# Redesigning a minibinder against a DUF4442 protein

The target is a DUF4442 domain-containing protein from Draconibacterium.

Target sequence: MNTIDLPLNKHTGLKKMAKSTDYIFTMPPDEKLLNHLGTLHAGALFILAEATSGEFLLEEFKTVVNKVVPVVRKAEIKFSKPANGIVYSKADYVNSDREEALLELESRKRTNIKVKVDLYNTSRERVFSSVFCWFIIMN

Starting binder sequence: DEDEEEDAIELVLELVAAQIEKIIALGENYDWDLNIEYDGHEFYVTLEYDEDKKIITVTITFDNGKVIKFTIKD

The two are predicted to dock like this:
């Protein structure tokens, strides 16, 4: 199951970006996603960021996807600027890479991966930053 | 101060409101520990879902040590 197909993620209108871009997802504004100030509310930004971190890991670990259980329950979040329109997401590792994580997973049957997710507006300004702390367990 | 606390509570309610269906559907496996920075202030939030009681317990801890705790019914 990919992250776009989860029922809640479909409700928010997440759209996957072309691989030629640096972005993973976009979330166009929708009246349901706006707070009383007319900006994208905190819950919508968090849904986009969480989905982005999950999609990033699914792509990075697709060779072992049937052998692992990824879990996320911890995140650091910073709201930098109001999100007044369409937003776009980027993800990357914080302190590890794919090969290091796979080696640790093979030897210890578990690994911890921090995924940084940043959200940008149409002016390429960062409106939200986060770090998702994933725990991946070999079945 | 009280304005900071009100801003934090409002922010947390936005987080919960947008994700309440997902939190309830995923059950206790969708608990969160969040460290949040907003408007120059830092606070810690836990979201815990009790599937048996169908309630979400929210705990907000501010950097001065004050704790606010409340529940939201499914």
């Amino acid at each position: 199951m990919n992250t776009i197909d989860l029922p809640l993620n479909k409700h928010t209108g997440l759209k996957k970006m072309a691989k030629s871009t640096d972005y993973i997802f976009t979330m166009p504004p929708d009246e349901k996603l706006l707070n009383h100030l007319g900006t994208l509310h905190a819950g919508a930004l968090f849904i986009l960021a969480e989905a982005t971190s999950g999609e990033f890991l699914l792509e990075e670990f697709k060779t072992v996807v049937n052998k692992v259980v990824p879990v996320v329950r911890k995140a650091e979040i910073k709201f930098s600027k109001p999100a007044n329109g369409i937003v776009y997401s980027k993800a990357d590792y914080v302190n590890s890479d794919r090969e290091e994580a796979l080696l640790e997973l093979e030897s210890r049957k578990r690994t911890n991966i921090k995924v940084k997710v940043d959200l940008y507006n149409t002016s390429r300004e960062r409106v939200f930053s986060s770090v998702f702390c994933w725990f991946i367990i070999m079945n | 101060d009280e304005d900071e606390e009100e801003d934090a509570i409002e922010l947390v309610l936005e987080l919960v409101a947008a994700q309440i269906e997902k939190i309830i559907a995923l059950g206790e496996n969708y608990d969160w520990d969040l460290n949040i920075e907003y408007d120059g202030h830092e606070f810690y939030v836990t979201l815990e879902y009790d599937e048996d009681k169908k309630i979400i317990t929210v705990t907000i801890t501010f950097d001065n040590g004050k704790v606010i705790k409340f529940t939201i019914k499914d």

Every structure and binding outcome here is a computed prediction, not a measurement.

The first design changes three residues of the starting binder, its parent. E28 hydrogen-bonds through its backbone to target R73, while D33 and N35 pair with a target strand and touch its K74 and E76. Do E28->K, D33->Y and N35->H push predicted affinity up or down?

Result: Down. Strand pairing survives, but K28 lets go of target R73 and binder E14 loses its hydrogen bond to target A42. Those losses may explain the drop. Only improvements are carried forward, so the parent stays.

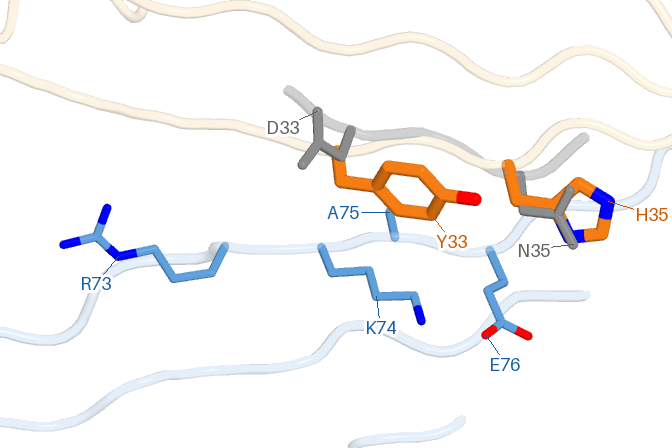
D33->Y and N35->H beside target R73, K74, A75 and E76, with old side chains gray, new ones orange and target residues blue. These views use one predicted model apiece and draw its polar contacts as dashes; some don't hold up in repeat predictions, and the text doesn't count them.

Binder N29, in a loop, hydrogen-bonds to target R73, and neighboring Y30 to target E50. With N29->G and Y30->D, is predicted binding increased, decreased or unchanged?

Result: Essentially unchanged. Both bonds disappear, and D30 sits near the like charge of target E50. These polar contacts seem to contribute little in this parent.

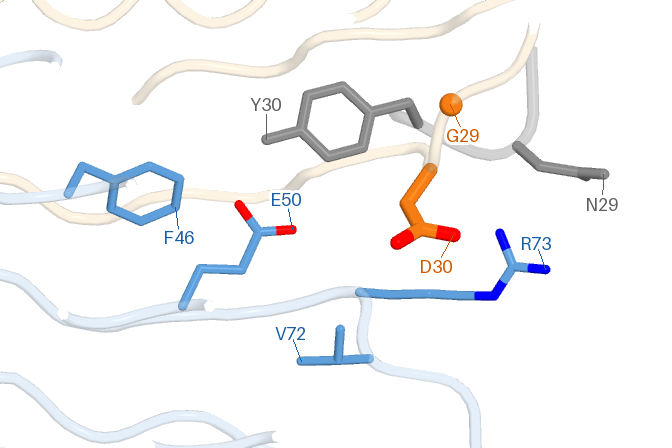
Y30->D and N29->G near target E50, V72 and R73.

On the binder's helix, L11 touches target A42 and F79, and K22 forms a salt bridge with target E50. On its strand, E37 forms another with target K78. How would a design carrying L11->F, K22->Y and E37->K fare?

Result: Likely far worse than the parent. No reliable bound arrangement emerges. Removing both salt bridges and placing lysine beside target K78 is a plausible cause, though the bulkier F11 could also contribute.

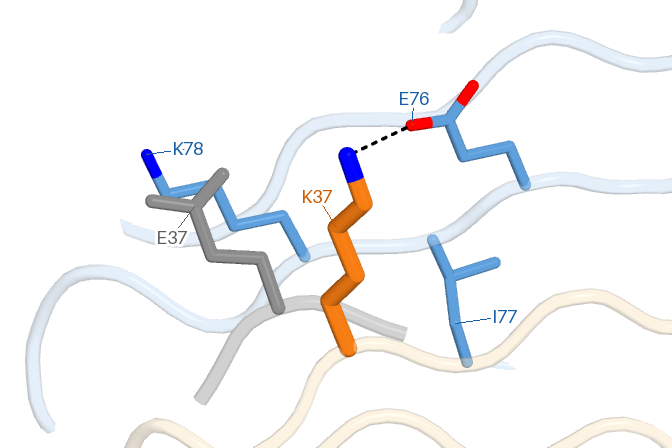
E37->K beside target E76, I77 and K78.

Binder L34 rests against target F46, A75 and I77, while N29 bonds to target R73. Is predicted binding impaired by N29->D and L34->F?

Result: Yes, impaired. The loop releases target R73, and F34 keeps target F46 and I77 but loses A75. The rigid ring may fit this hydrophobic patch less well than leucine.

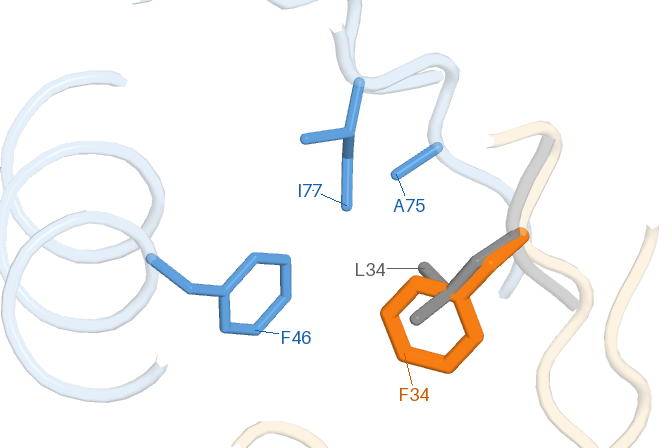
L34->F against target F46, A75 and I77.

Binder E14 touches target H41 and hydrogen-bonds to the backbone of target A42, while I36 and Y38 lie against target F79. Which way do E14->D, I36->F and Y38->F move expected affinity?

Result: Far down. The binder cannot be placed with confidence, so any reason is a guess. Aspartate may be too short for the backbone bond, or F36 may crowd target F79.

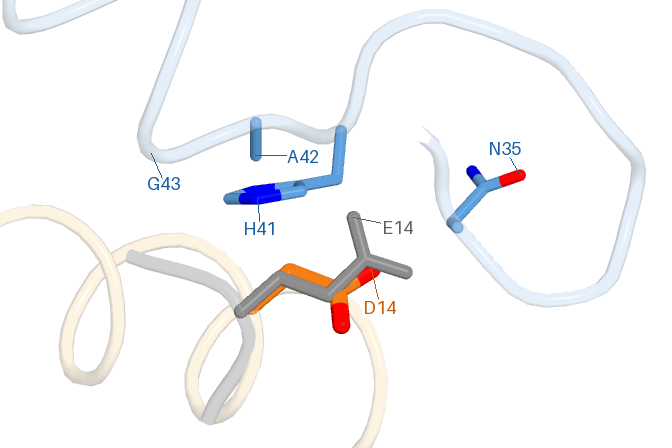
E14->D, overlaid on the parent's pose, near target H41, A42 and G43.

Binder W32 spreads across target F46, E50, V72 through A75, and F132. Q19 also touches target F46, and D33 pairs with the target strand. How would you classify the predicted effect of Q19->A, W32->L and D33->E on binding?

Result: Increased, and this design becomes the parent. L32 touches only target V72, E33 keeps the pairing, and binder L15 now reaches target I77 and F79. Smaller side chains may let the helix settle better, though no single change can take the credit.

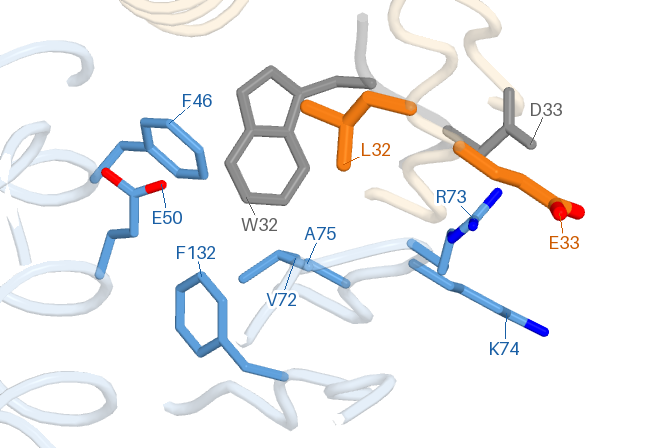
W32->L and D33->E among target F46, E50, V72, R73 and K74.

Binder L15 now sits on target F46, I77 and F79, and E14 still bonds to target A42. Y30 touches target V71 and hydrogen-bonds to the backbone of target V72. How would the binder fare with E14->Q, L15->I and Y30->A?

Result: Likely worse than the parent. Q14 and I15 preserve the old contacts, but A30 has no lasting partner and binder I36 leaves target F79. Losing the tyrosine is one plausible cause.

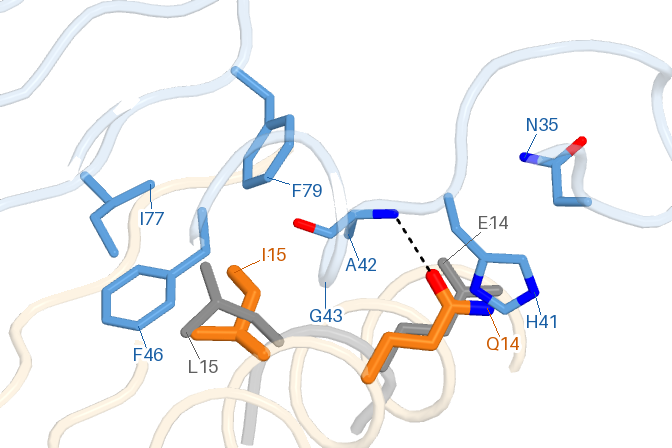
L15->I and E14->Q near target H41, A42, F46, I77 and F79.

In the binder's helix, L11 touches target A42 and F79, while A17 makes no consistent contact. Does modelled binding suffer with L11->V and A17->E?

Result: Not at all; it is enhanced, and both changes enter the parent. V11 retains target F79, and E17 reaches target L6. The longer side chain may extend the helix's footprint, but its effect cannot be separated from valine's.

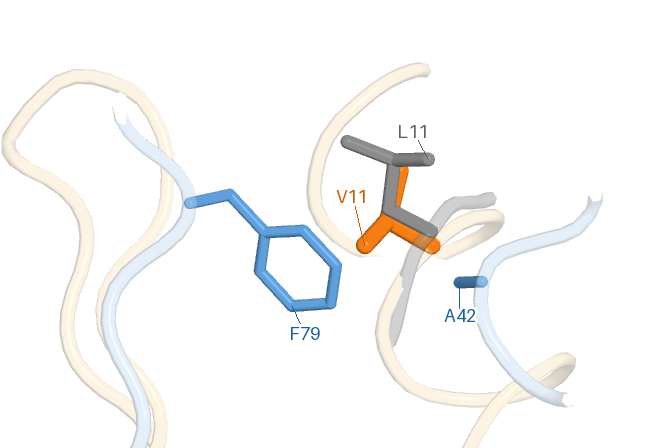
L11->V beside target A42 and F79.

The binder's helical E21 touches target L6 and hydrogen-bonds to target N9, and binder N35 lies against target E76. Do E21->L and N35->R raise or lower predicted affinity?

Result: Neither, it seems. L21 loses those contacts, while R35 keeps the strand pairing but forms no salt bridge with target E76. Opposite charges placed side by side do not guarantee a gain.

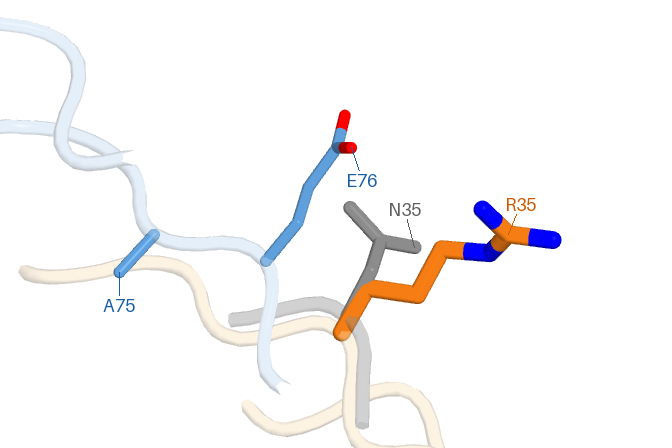
N35->R beside target A75 and E76.

Binder D63 sits in a loop without lasting target contact, whereas E21 meets target L6 and N9. Do E21->L and D63->P leave computed binding increased, decreased or unchanged?

Result: About unchanged. This time L21 touches target L8, and P63 stays uninvolved. The hydrogen bond to target N9 appears dispensable.

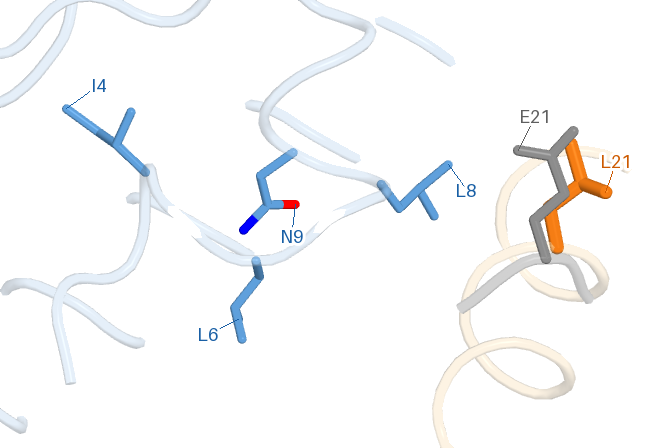
E21->L near target I4, L6, L8 and N9.

Binder L15 contacts target F46, I77 and F79, K22 pairs with target E50, and the binder's loop residue E51 has no regular partner. How would a design with L15->V, K22->L and E51->K compare?

Result: Likely on par with the parent. V15 trades target I77 for A42, L22 lies against target L8, F46 and E50, and K51 stays free. New hydrophobic packing may offset the lost salt bridge.

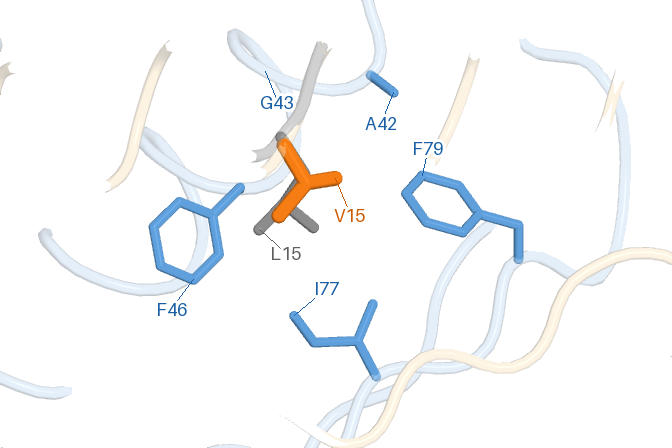
L15->V among target A42, F46, I77 and F79.

Binder A19 only grazes target F46, while E33 pairs with the target strand and leans on its K74. Is predicted binding weakened by A19->P and E33->S?

Result: No, it is preserved. S33 loses target K74 but keeps the backbone bonds. P19 meets target F46, and the helix gains hydrogen bonds to target H41 and G43, perhaps balancing proline's usual cost in a helix.

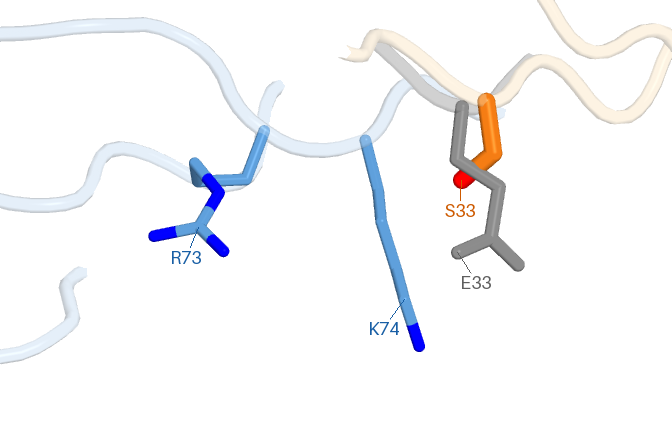
E33->S beside target R73 and K74.

Binder L32 touches target V72, E37 lies along target K78, and I24 makes no stable contact. Would you expect I24->K, L32->R and E37->I to push affinity up or down?

Result: Down, in the prediction. I37 keeps its pairing and packing, but R32 merely brushes target V72 and R73. Each change makes the binder more positive, which may suit a target strand bearing R73, K74 and K78 poorly.

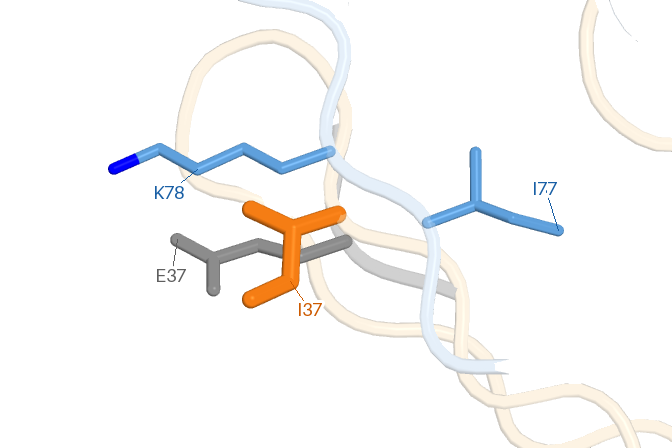
E37->I beside target I77 and K78.

Binder L15 occupies the patch around target F46, E17 touches target L6, and E33 touches target K74. Is modelled binding increased, decreased or unchanged by L15->F, E17->W and E33->V?

Result: Decreased. F15 adds target A42 and F128, V33 holds the old contacts, and W17 loses target L6. That loss, or the removal of negative charge, may outweigh the extra packing.

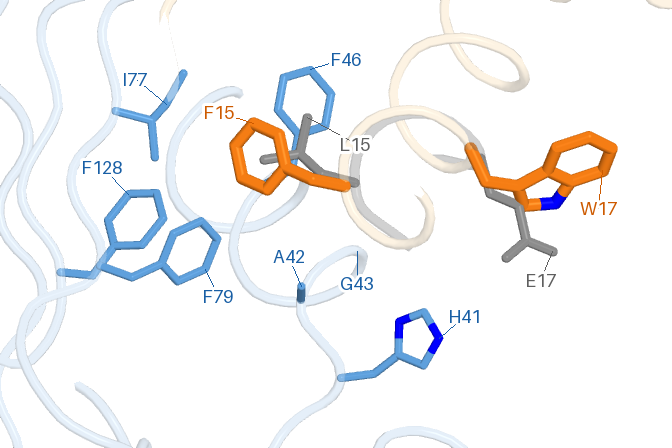
L15->F and E17->W near target H41, A42, F46, F79 and F128.

In the parent, E17 reaches target L6 and Y30 engages target V71 and V72. Were the binder to carry E17->D and Y30->Q, how would it fare?

Result: Likely worse than the parent. Q30 reproduces tyrosine's contacts, while the shorter D17 no longer holds target L6. Reach at position 17 may matter, as may the ring at 30.

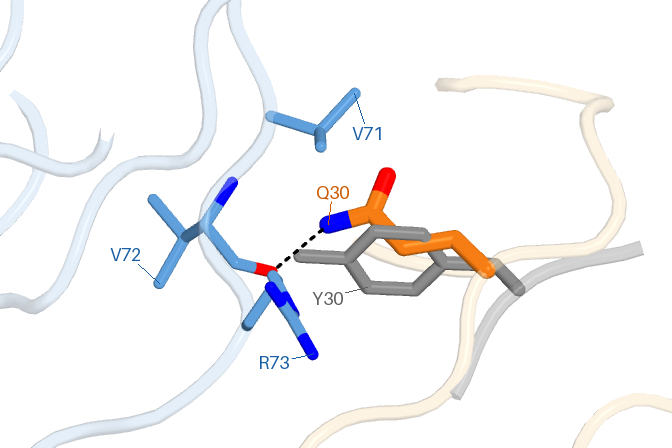
Y30->Q beside target V71, V72 and R73.

Binder A19 lightly brushes target F46, and E33 rests on target K74. Do A19->G and E33->A impair predicted binding?

Result: Yes, they do. A33 loses target K74, but serine did too without a net penalty. Glycine may loosen the helix, and binder I36 also slips off target I77.

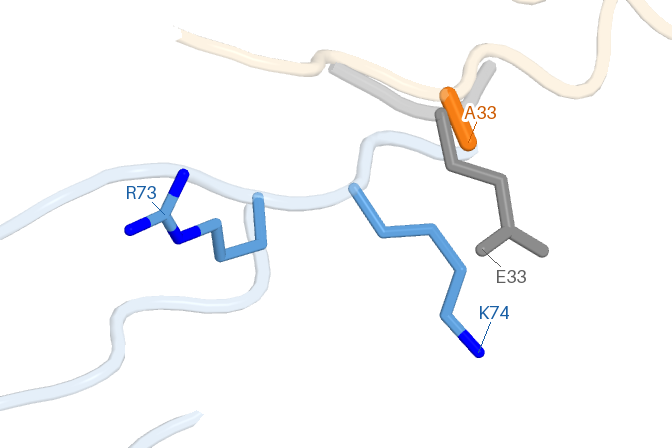
E33->A beside target R73 and K74.

Along the binder's strand, Y30, E33 and N35 touch target V71, K74 and E76 respectively. Do Y30->N, E33->L and N35->Q send computed affinity up or down?

Result: Down. L33 and Q35 maintain their contacts, but N30 only skims target V71 and R73 and loses the bond to target V72. A looser hold at this end of the strand could be responsible, as could the lost charge at 33.

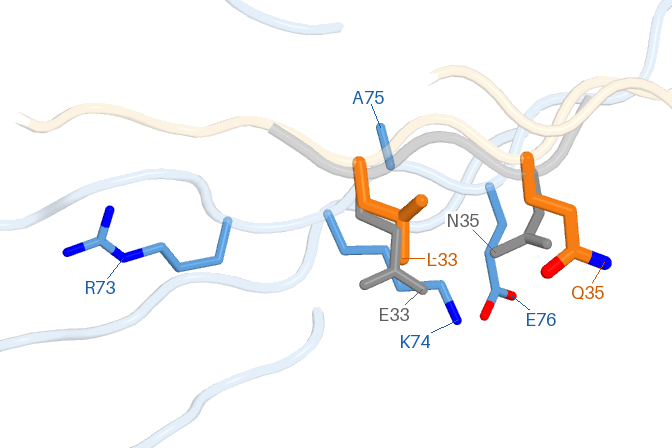
N35->Q and E33->L along target R73, K74, A75 and E76.

Binder E21 contacts target L6 and N9, while D31 hardly reaches target V72 and R73. How would you classify predicted binding after E21->V and D31->W?

Result: Roughly unchanged. V21 shifts to target L8, and W31 lies against target R73. Both positions seem tolerant, with no evident reward for added hydrophobic surface.

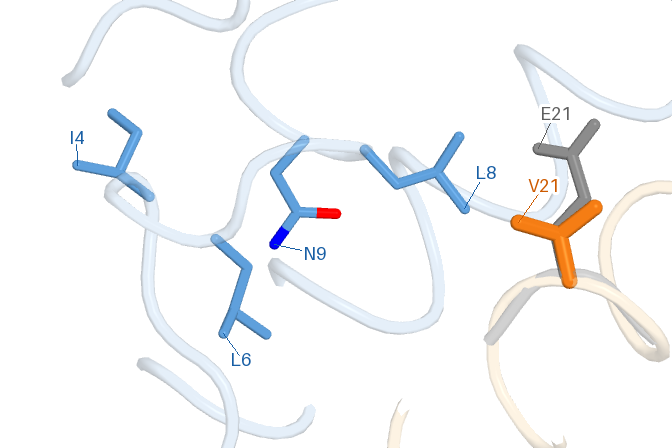
E21->V near target I4, L6, L8 and N9.

Binder E21 bonds to target N9, Y30 bonds to target V72, and A25 in the helix has no persistent contact. How would E21->K, A25->S and Y30->I fare against the parent?

Result: Likely worse. K21 moves to target L8, S25 stays free, and I30 keeps target V71 but loses the hydrogen bond. Position 21 tolerates other replacements, so suspicion falls on I30, though the charge reversal could also matter.

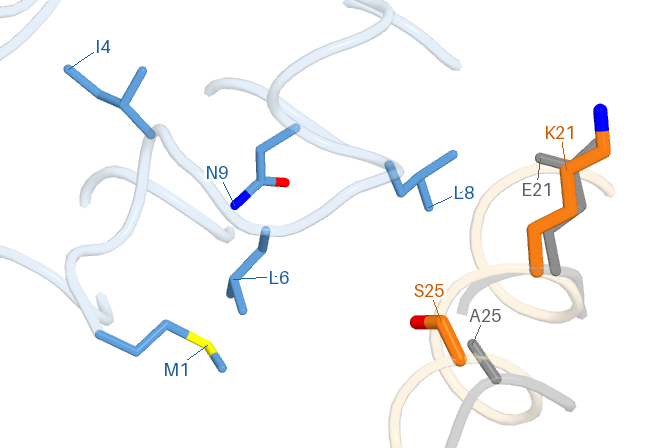
E21->K and A25->S near target M1, I4, L6, L8 and N9.

The best design overall carries L11->V, A17->E, Q19->A, W32->L and D33->E. It is predicted to bind far better than the starting binder, with a confidently modelled interface.

Final binder sequence: DEDEEEDAIEVVLELVEAAIEKIIALGENYDLELNIEYDGHEFYVTLEYDEDKKIITVTITFDNGKVIKFTIKD

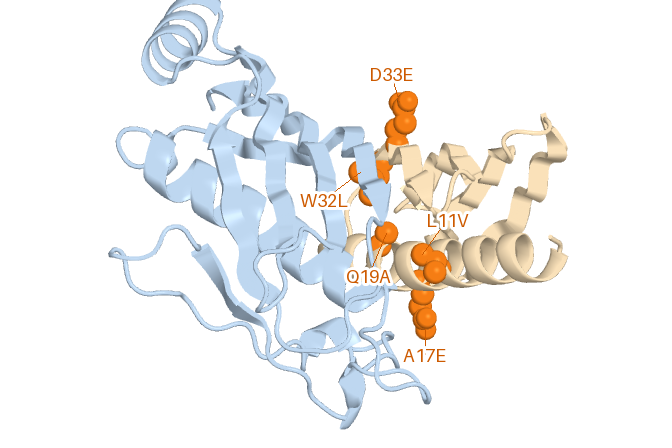
The final complex, with the target pale blue, the binder pale orange and side chains that differ from the start as orange spheres.

The predictions favor a binder that pairs a strand with the target and lays a helix alongside. Binder positions 33, 35 and 37 make backbone hydrogen bonds to target R73, A75, I77 and F79. These bonds survive many side chains, but the best design has glutamate at 33 and 37, beside the target's lysines. Between them, aliphatic L32, L34 and I36 supply packing, and Y38 rests on target F79. Tyrosine looks preferable at binder position 30: once L32 is present, every design replacing it fares worse, though always with other changes aboard.

On the helix, the predictions favor modest hydrophobic residues at 11, 15 and 18, facing the patch formed by target G43, F46, I47, I77 and F79, with a small residue such as alanine at 19. Glutamates at 14 and 17 have the length to reach target A42 and L6. Binder positions 21 and 31 are more forgiving, and 22 accepts lysine or leucine.

Because the changes come in groups, the cautions are inferences: avoid large aromatics at binder positions 11, 15, 32, 34 and 36, glycine within the helix, shorter side chains at 14 and 17, and positive charge at 32 or 37. Against this target, the predictions seem to reward a compact fit more than a big side chain that touches many neighbors.